A leucine at the very end of the target chain was the landmark of this site, and the starting nanobody gathered side chains from its framework and from each of its CDR loops around it. The target was an MGMT family protein, and the site joined its C-terminal tail to a neighbouring helical surface. Every structure described here was generated by a model, and every effect on binding was predicted by scoring those interfaces, with nothing measured.

Target sequence: MESHCDDFYERVYILVRQIPRGKVTTYGHIARALGLRSGARLVGWALNAARYRPDIPCHRVVNRRGELSGKMHFATPTLMRELLESEGVRVENDRVDLRRYLWIPPTL

Starting nanobody (VHH) sequence: QLQLVESGGGLVQAGGSMRLSCAASRNVVNDVVGWHRQAPGKQRELVAKILGSTPDYADSVKGRFTISRDNTKNTVYLQMNSLKVEDTAVYYCAALELSTAEYYWGQGTQVTVSS

Folding the sequences together gives this model.
Amino acid sequence: MESHCDDFYERVYILVRQIPRGKVTTYGHIARALGLRSGARLVGWALNAARYRPDIPCHRVVNRRGELSGKMHFATPTLMRELLESEGVRVENDRVDLRRYLWIPPTL
Amino acid sequence: QLQLVESGGGLVQAGGSMRLSCAASRNVVNDVVGWHRQAPGKQRELVAKILGSTPDYADSVKGRFTISRDNTKNTVYLQMNSLKVEDTAVYYCAALELSTAEYYWGQGTQVTVSS
Repeated sequence: MESHCDDFYERVYILVRQIPRGKVTTYGHIARALGLRSGARLVGWALNAARYRPDIPCHRVVNRRGELSGKMHFATPTLMRELLESEGVRVENDRVDLRRYLWIPPTL
Repeated sequence: QLQLVESGGGLVQAGGSMRLSCAASRNVVNDVVGWHRQAPGKQRELVAKILGSTPDYADSVKGRFTISRDNTKNTVYLQMNSLKVEDTAVYYCAALELSTAEYYWGQGTQVTVSS
């Protein structure tokens, strides 16, 4: 039910918009920054709901292994990789090296 | 640049209530805003924070404290009920600007709970 998730979705979008160009973060890091120990799946749902919002850089969110697990929600199977590569992020076998590219949302 | 000004602190008896206010010098809708406290000889600890309309609380204050915000006044509130002597501390309003990772702090307001 979308109405009880509206505030959580907005908080996800606030965080995702802050991911710097050329960096990525993970569903888990977003969830933990919002106070959820096991909320990575909810973050994924929020980003899928934003798939028609060009102001939300969903391509900068990867799974805990750096894999482009959300790629099939983009217009083509390669678009997520292409967007990351256009920002200078190296993608190899649909995976990003988190040691090089991870941005962790700051917390209060 | 962001300035935060706390008000509302003072002396209260155990079991009592007090409301703290934090006035921000600009819109803080997209910031994480909240309250930390520091008791004498202790490390500063998070009490409550809010992003959007969803609050998050330290376990020690859940059910007793409520954080809220009024975006038309750029003001964040901490309603403190059922106060205990161990709640005695300097309370600091804090904000985190997520895009820059910049932290902003008020000067603090003393809350003293007497038995």

Residues were numbered sequentially along each chain, without an antibody numbering scheme. In the starting model, the target's terminal Leu108 lay against binder residues Val32, His36, Lys49, Leu96 and Tyr103. CDR3 also covered the target's Pro106 and Thr107 and reached its helical residues Leu15 and Gln18, while CDR2 rested on target Arg11 and Ile14. Each mutant was made from the current lead, initially the starting design, and compared with it. All edits were to the binder.

The first mutant, p.Thr54Arg, replaced a CDR2 threonine that rested against the target's Arg11. It was predicted to bind worse and was set aside. The model could not place this mutant with confidence, so the arginine had no contacts to interpret. One plausible reason was electrostatic: with the binder seated this way, the edit would have brought a positive charge up against another.

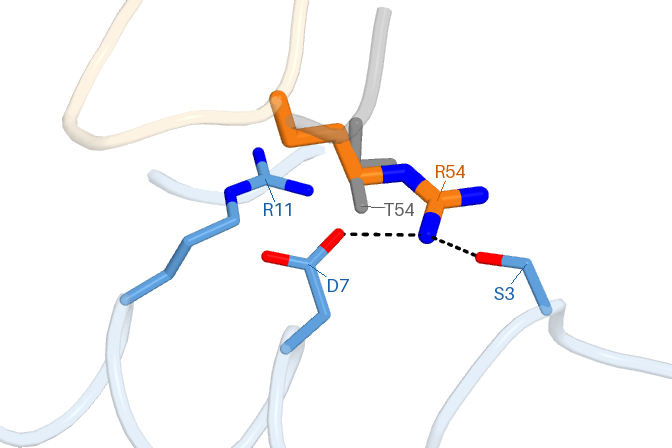
The p.Thr54Arg edit near target Ser3, Asp7 and Arg11, with the old side chain in gray, the new one in orange and target residues in blue. Here and below, any dashes link polar atoms that lie close in one sampled model; a bond that most other predictions lack is treated as absent in the text.

In CDR1, p.Val29Ala trimmed a valine that had no consistent contact with the target. Predicted binding was essentially unchanged, and the current lead stayed in place. The alanine only grazed target Ile14. A side chain that did little at the interface presumably had little to lose by becoming smaller.

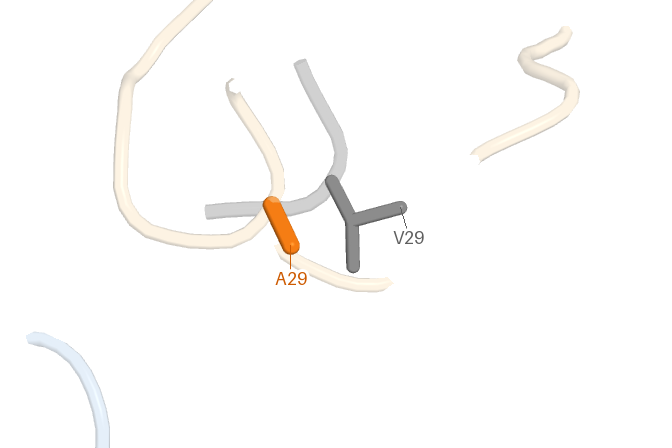
The p.Val29Ala edit, with no target residue close enough to be drawn.

The mutant p.Leu51Gln/p.Ser53Asn altered CDR2, where Leu51 lay against target Arg11 and Ile14 and Ser53 just brushed target Asp7. Together the edits were expected to reduce affinity sharply, and neither was kept. No dependable binding arrangement emerged. Exchanging leucine for a polar amide may have spoiled a hydrophobic contact with the isoleucine and the aliphatic stem of the arginine, although the asparagine could equally have contributed.

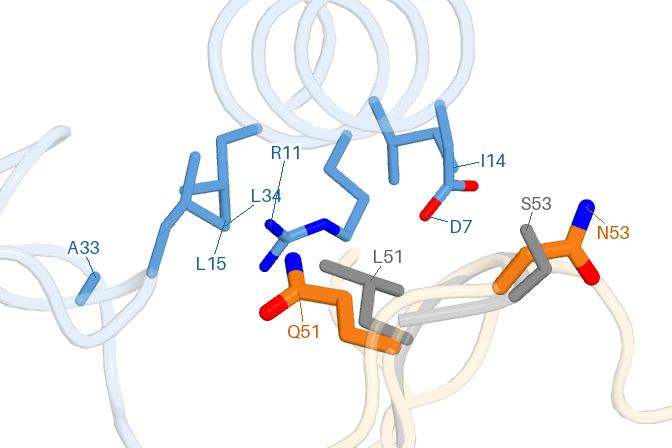
The p.Leu51Gln/p.Ser53Asn mutant laid onto the current lead's pose, with target Asp7, Arg11, Ile14, Leu15, Ala33 and Leu34.

Adjacent CDR3 residues changed in p.Leu98Ile/p.Ser99Met. Leu98 linked the two parts of the site, touching Leu15 and Gln18 on the target's helix and Pro106 in its tail, whereas Ser99 made only glancing contact with that glutamine. The pair was expected to hurt binding and was dropped. The mutant's placement was too uncertain to assign contacts. Isoleucine branches closer to the backbone than leucine and might have fitted the space less well, but its effect could not be separated from that of the longer methionine.

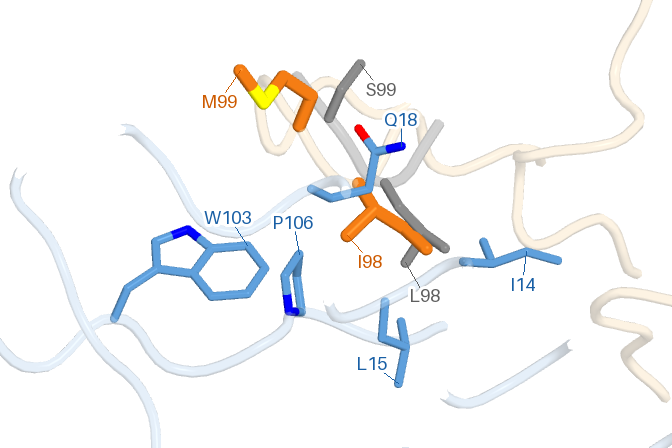
The p.Leu98Ile/p.Ser99Met edits beside target Ile14, Leu15, Gln18, Trp103 and Pro106.

Leu96, also in CDR3, nestled against the target's Pro106, Thr107 and Leu108, and p.Leu96Trp put a large indole ring there. This mutant was predicted to bind far worse, so the leucine stayed. The model found no convincing way to seat it. Since tryptophan is also largely hydrophobic, excess bulk against the tail seemed the likeliest explanation.

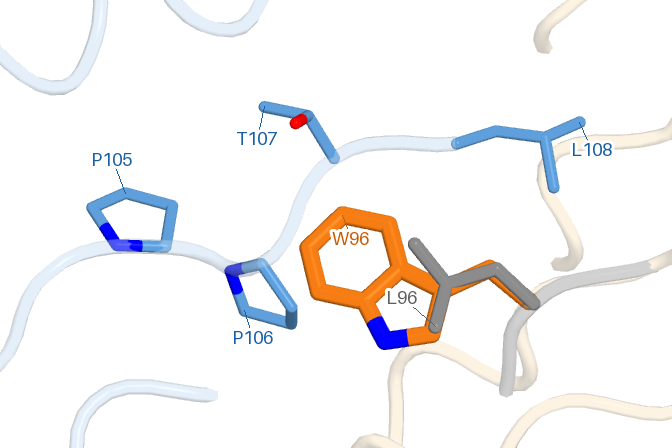
The p.Leu96Trp mutant superimposed on the current lead's pose, with target Pro105, Pro106, Thr107 and Leu108.

With p.Leu96Phe, a smaller aromatic ring took the place of the same leucine against the target's tail. A large loss of affinity was expected here too, and the edit was discarded. Again the complex could not be modelled reliably. Taken with the tryptophan result, this suggested that hydrophobicity alone was insufficient and that the space suited a branched aliphatic side chain better than a flat, rigid ring.

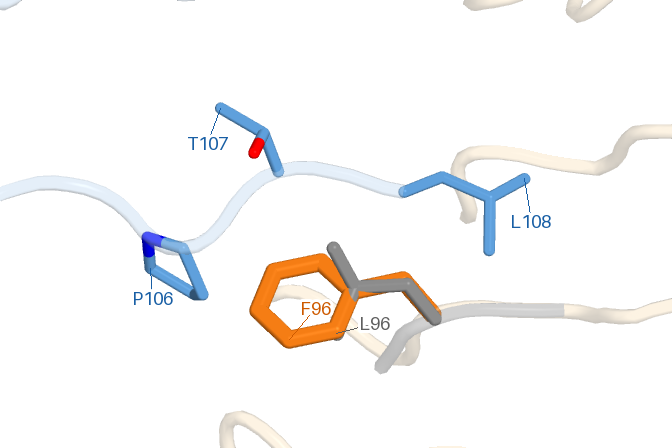
The p.Leu96Phe mutant laid onto the current lead's pose, beside target Pro106, Thr107 and Leu108.

The edit p.Gly52Glu added an acidic side chain to a CDR2 glycine that had no persistent partner on the target. It was expected to hurt badly and was not carried forward. Without a trustworthy pose, the cause could only be inferred. The target's Asp7 and Glu10 lay nearby, and their negative charges may have repelled the new carboxylate.

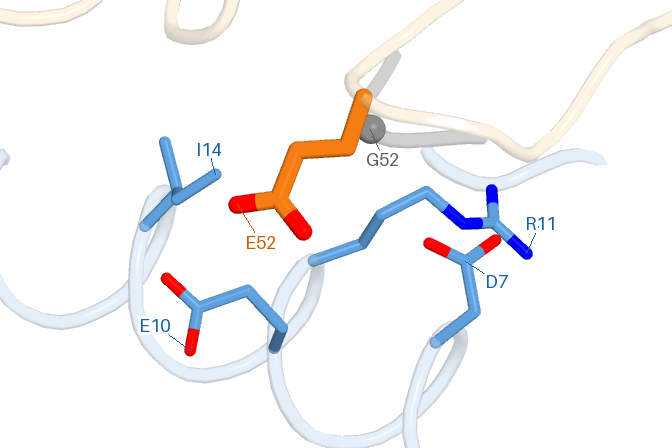
The p.Gly52Glu mutant overlaid on the current lead's pose, with target Asp7, Glu10, Arg11 and Ile14.

In p.Thr54Gln, the threonine lying against target Arg11 became a longer, uncharged amide. The prediction was for about the same affinity, which left the current lead as it was. Glutamine leaned on the arginine much as threonine had. The position apparently tolerated extra length, which supported charge as the reason arginine had fared worse in this setting.

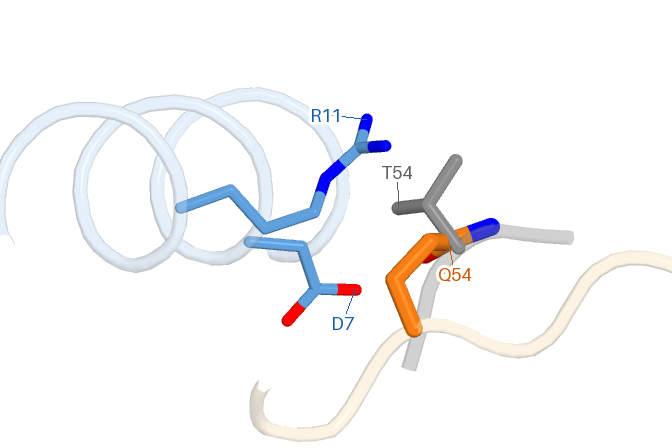
The p.Thr54Gln edit next to target Asp7 and Arg11.

Tyr103 in CDR3 hydrogen-bonded to the backbone of target Thr107 and lay against both that residue and Leu108. The edit p.Tyr103Phe removed its hydroxyl and retained its ring. The mutant was predicted to bind much worse and was not adopted. It had no well-defined position on the target, so contacts could not explain the result. In particular, the outcome did not establish that the hydrogen bond itself was required.

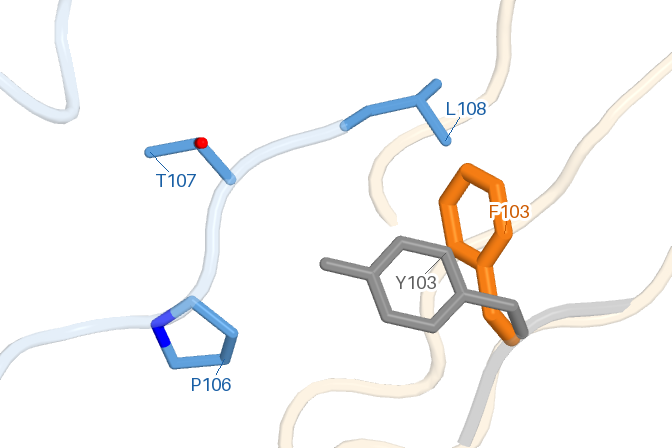
The p.Tyr103Phe mutant placed onto the current lead's pose, with target Pro106, Thr107 and Leu108.

The mutant p.Thr54Ser/p.Tyr103Ile changed both sides of the interface, shortening the threonine on target Arg11 and replacing the tyrosine on target Thr107 and Leu108. This combination was expected to enhance affinity, and it became the current lead. Ser54 still rested on the arginine, while Ile103 sat against the terminal leucine without the tyrosine's hydrogen bond. An aliphatic side chain may have matched that leucine well, but neither edit was tried alone, so the credit belonged to the pair. The hydrogen bond was evidently dispensable in this combination.

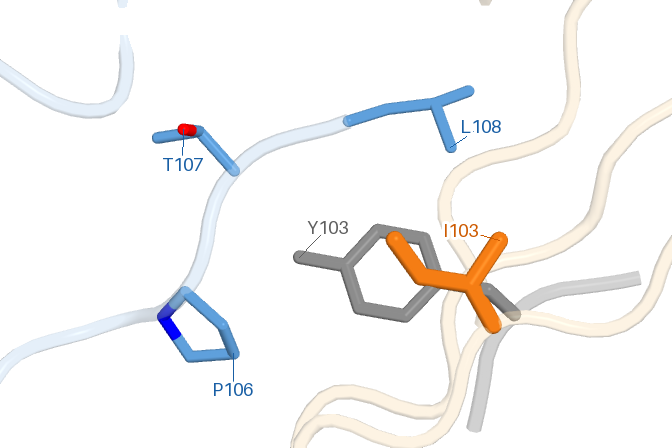
The p.Tyr103Ile edit beside target Pro106, Thr107 and Leu108.

On this new background, p.Gly34Val enlarged a CDR1 glycine that lay at the edge of contact with target Leu108. Affinity was expected to fall steeply, and the glycine was retained. The model did not settle on a pose. The absence of a side chain probably left room for the terminal leucine, and valine may have filled that room or disturbed the nanobody's own packing.

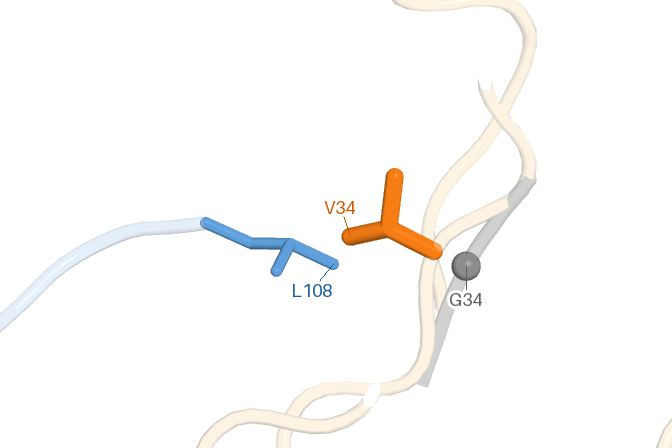
The p.Gly34Val mutant laid onto the current lead's pose, with target Leu108.

Asparagine entered two loops in p.Gly52Asn/p.Leu96Asn. In the current lead, Gly52 lightly touched target Glu10 and Ile14, and Leu96 still lay along target Pro106, Thr107 and Leu108. The mutant was predicted to bind far worse, and both edits were left behind. No reliable contacts could be read from it. A polar amide would have been a poor partner for the tail's proline and leucine, though the loss of a flexible glycine in CDR2 might also have mattered.

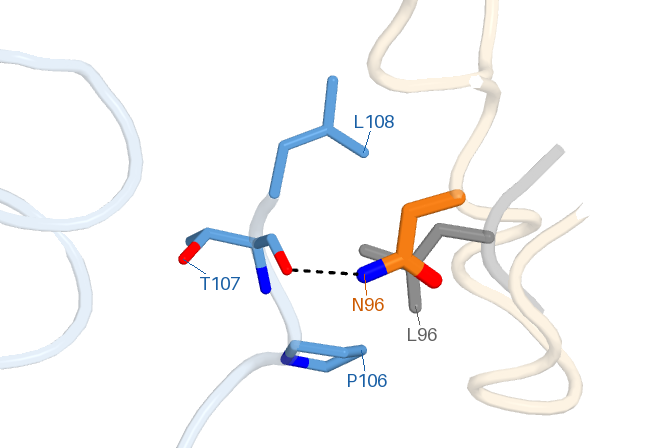
The p.Leu96Asn edit near target Pro106, Thr107 and Leu108.

The mutant p.Leu51Phe/p.Ile103Arg replaced a leucine that now touched target Arg11, Ile14 and Leu15, along with the isoleucine on target Leu108. It was expected neither to help nor to hurt appreciably, so the current lead was unchanged. Phe51 lay against target Arg11, Ile14 and Leu34, and Arg103 traded packing on the terminal leucine for a hydrogen bond to the backbone of target Thr107. Elsewhere, binder Asn30 settled onto target Ile14, and binder Ser53 lost the hydrogen bond it made to target Glu10 in the current lead. These gains and losses may have roughly cancelled.

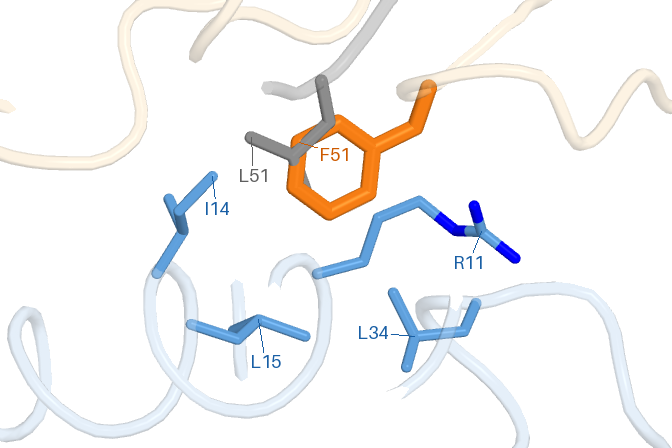
The p.Leu51Phe edit among target Arg11, Ile14, Leu15 and Leu34.

Within CDR2, p.Gly52Arg/p.Ser54Asn changed the glycine that skimmed target Glu10 and Ile14 and the serine that rested on target Arg11. Predicted affinity stayed about level, and the pair was not taken forward. Arg52 formed a salt bridge with target Asp7 and stretched across Glu10, Arg11 and Ile14, while Asn54 preserved the serine's contact. However, binder Leu51 came away from target Ile14, and binder Ser53 no longer hydrogen-bonded to target Glu10. A positive charge seemed to suit this acidic corner better than glutamate had, but the new interactions apparently came at the expense of existing ones.

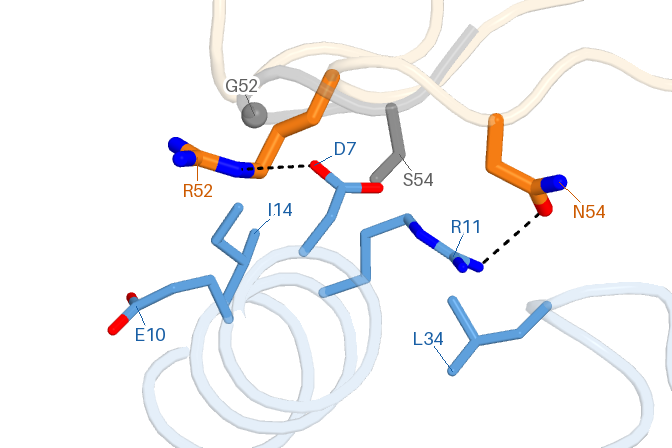
The p.Gly52Arg/p.Ser54Asn edits with target Asp7, Glu10, Arg11, Ile14 and Leu34.

In CDR1, p.Asn30Leu substituted a hydrophobic side chain of similar size for an asparagine that only brushed target Ile14 and Gln18. The mutant was predicted to bind better and became the current lead. The nanobody shifted on the target, with Leu30 lying against target Arg11 and the backbones of Val29 and Leu30 hydrogen-bonding to that arginine. Binder Val32 and Leu51 both gained contact with target Leu34. In exchange, CDR2 gave up the contacts of Leu51 with target Ile14, Ser53 with target Glu10 and Ser54 with target Arg11. The benefit probably came from this whole rearrangement, which offered the arginine both polar partners and a nonpolar surface.

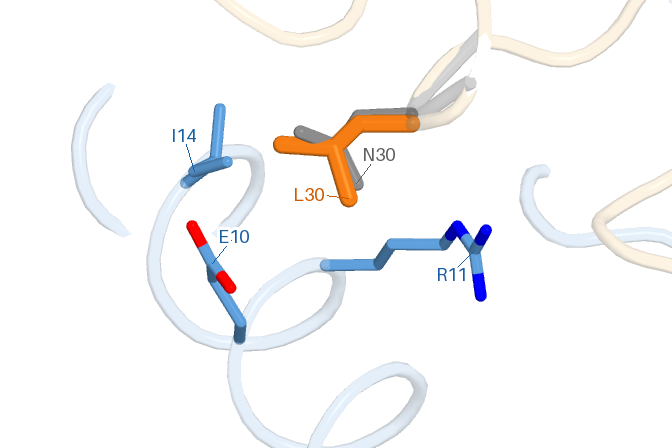
The p.Asn30Leu edit with the previous binder laid onto the new pose, showing target Glu10, Arg11 and Ile14.

After the shift, Leu98 in CDR3 lay against target Arg11, Ile14 and Leu34, and p.Leu98Asp made it short and acidic. The edit was expected to reduce affinity greatly, so leucine was kept. The model gave no secure placement for the mutant. Although an arginine was nearby, burying a carboxylate beside isoleucine and leucine would probably have cost more in lost hydration and packing than a salt bridge could repay.

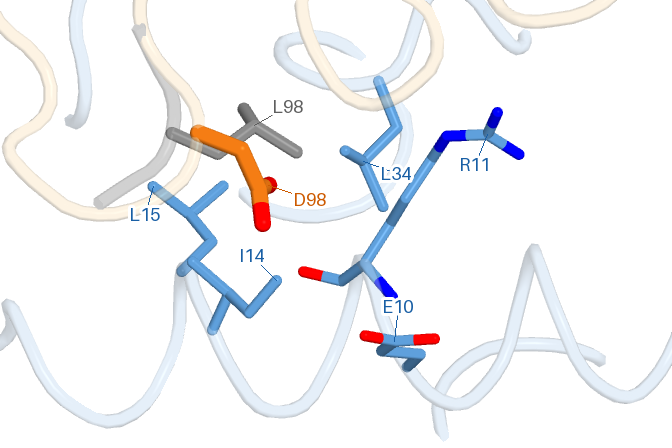
The p.Leu98Asp mutant superimposed on the current lead's pose, with target Glu10, Arg11, Ile14, Leu15 and Leu34.

The edit p.Ser54Arg lengthened a CDR2 serine that no longer had any regular contact with the target. It was expected to help, and the mutant became the current lead. Arg54 lay against Leu36 in a target loop, presumably using its long side chain to reach a surface that serine could not. Arginine at this position had been predicted to hurt in the starting design, where residue 54 faced target Arg11. The shifted pose had most likely moved it clear of that like charge, allowing the same side chain to have the opposite effect.

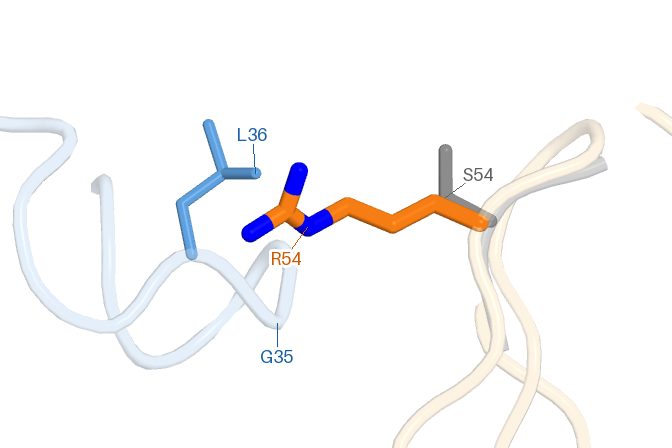
The p.Ser54Arg edit beside target Gly35 and Leu36.

That mutant ranked best overall. It differed from the starting design by p.Asn30Leu/p.Thr54Arg/p.Tyr103Ile and was predicted to bind far better, although confidence in its modelled interface was only moderate.

Final nanobody sequence: QLQLVESGGGLVQAGGSMRLSCAASRNVVLDVVGWHRQAPGKQRELVAKILGSRPDYADSVKGRFTISRDNTKNTVYLQMNSLKVEDTAVYYCAALELSTAEIYWGQGTQVTVSS

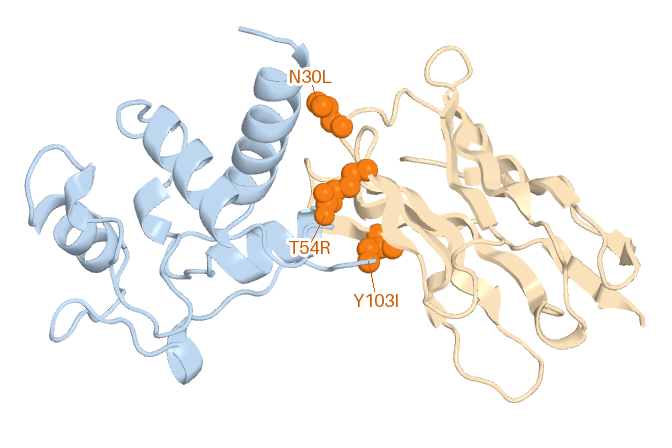
The whole final complex, with the target in pale blue, the binder in pale orange and the side chains that differ from the start as orange spheres.

The predictions favored a close, largely aliphatic cradle for the target's Leu108, formed in the final model by binder Val32, His36, Leu96 and Ile103. Leucine was the preferred residue at binder position 96, where it also met target Ala33 and Pro106, and glycine was preferred to valine at binder position 34. Isoleucine served at binder position 103, with the caveat that it arrived as part of a pair.

On the helical surface, the predictions favored leucines at binder positions 30, 51 and 98 around target Arg11, with the CDR1 backbone supplying hydrogen bonds. Leu51 and Leu98 also covered target Leu34, and Leu98 reached target Ile14. At the margins, the backbone of binder Ser99 hydrogen-bonded to target Gln18, binder Ala101 touched target Gln18 and Trp103, and binder Arg54 rested on target Leu36. Binder Asp56 formed a salt bridge with target Arg37, which also lay near the like charge of binder Lys62, a possible liability that no mutant tested.

The changes to avoid in the binder, on these predictions, were aromatic rings at position 96, phenylalanine at 103, added bulk at 34 and acidic side chains at 52 or 98. Polar amides at 51 and 96 were also suspect, though seen only in paired edits. Arginine at 54 was favored only once that position had moved away from target Arg11, so its value appeared to depend on how the rest of the nanobody sat.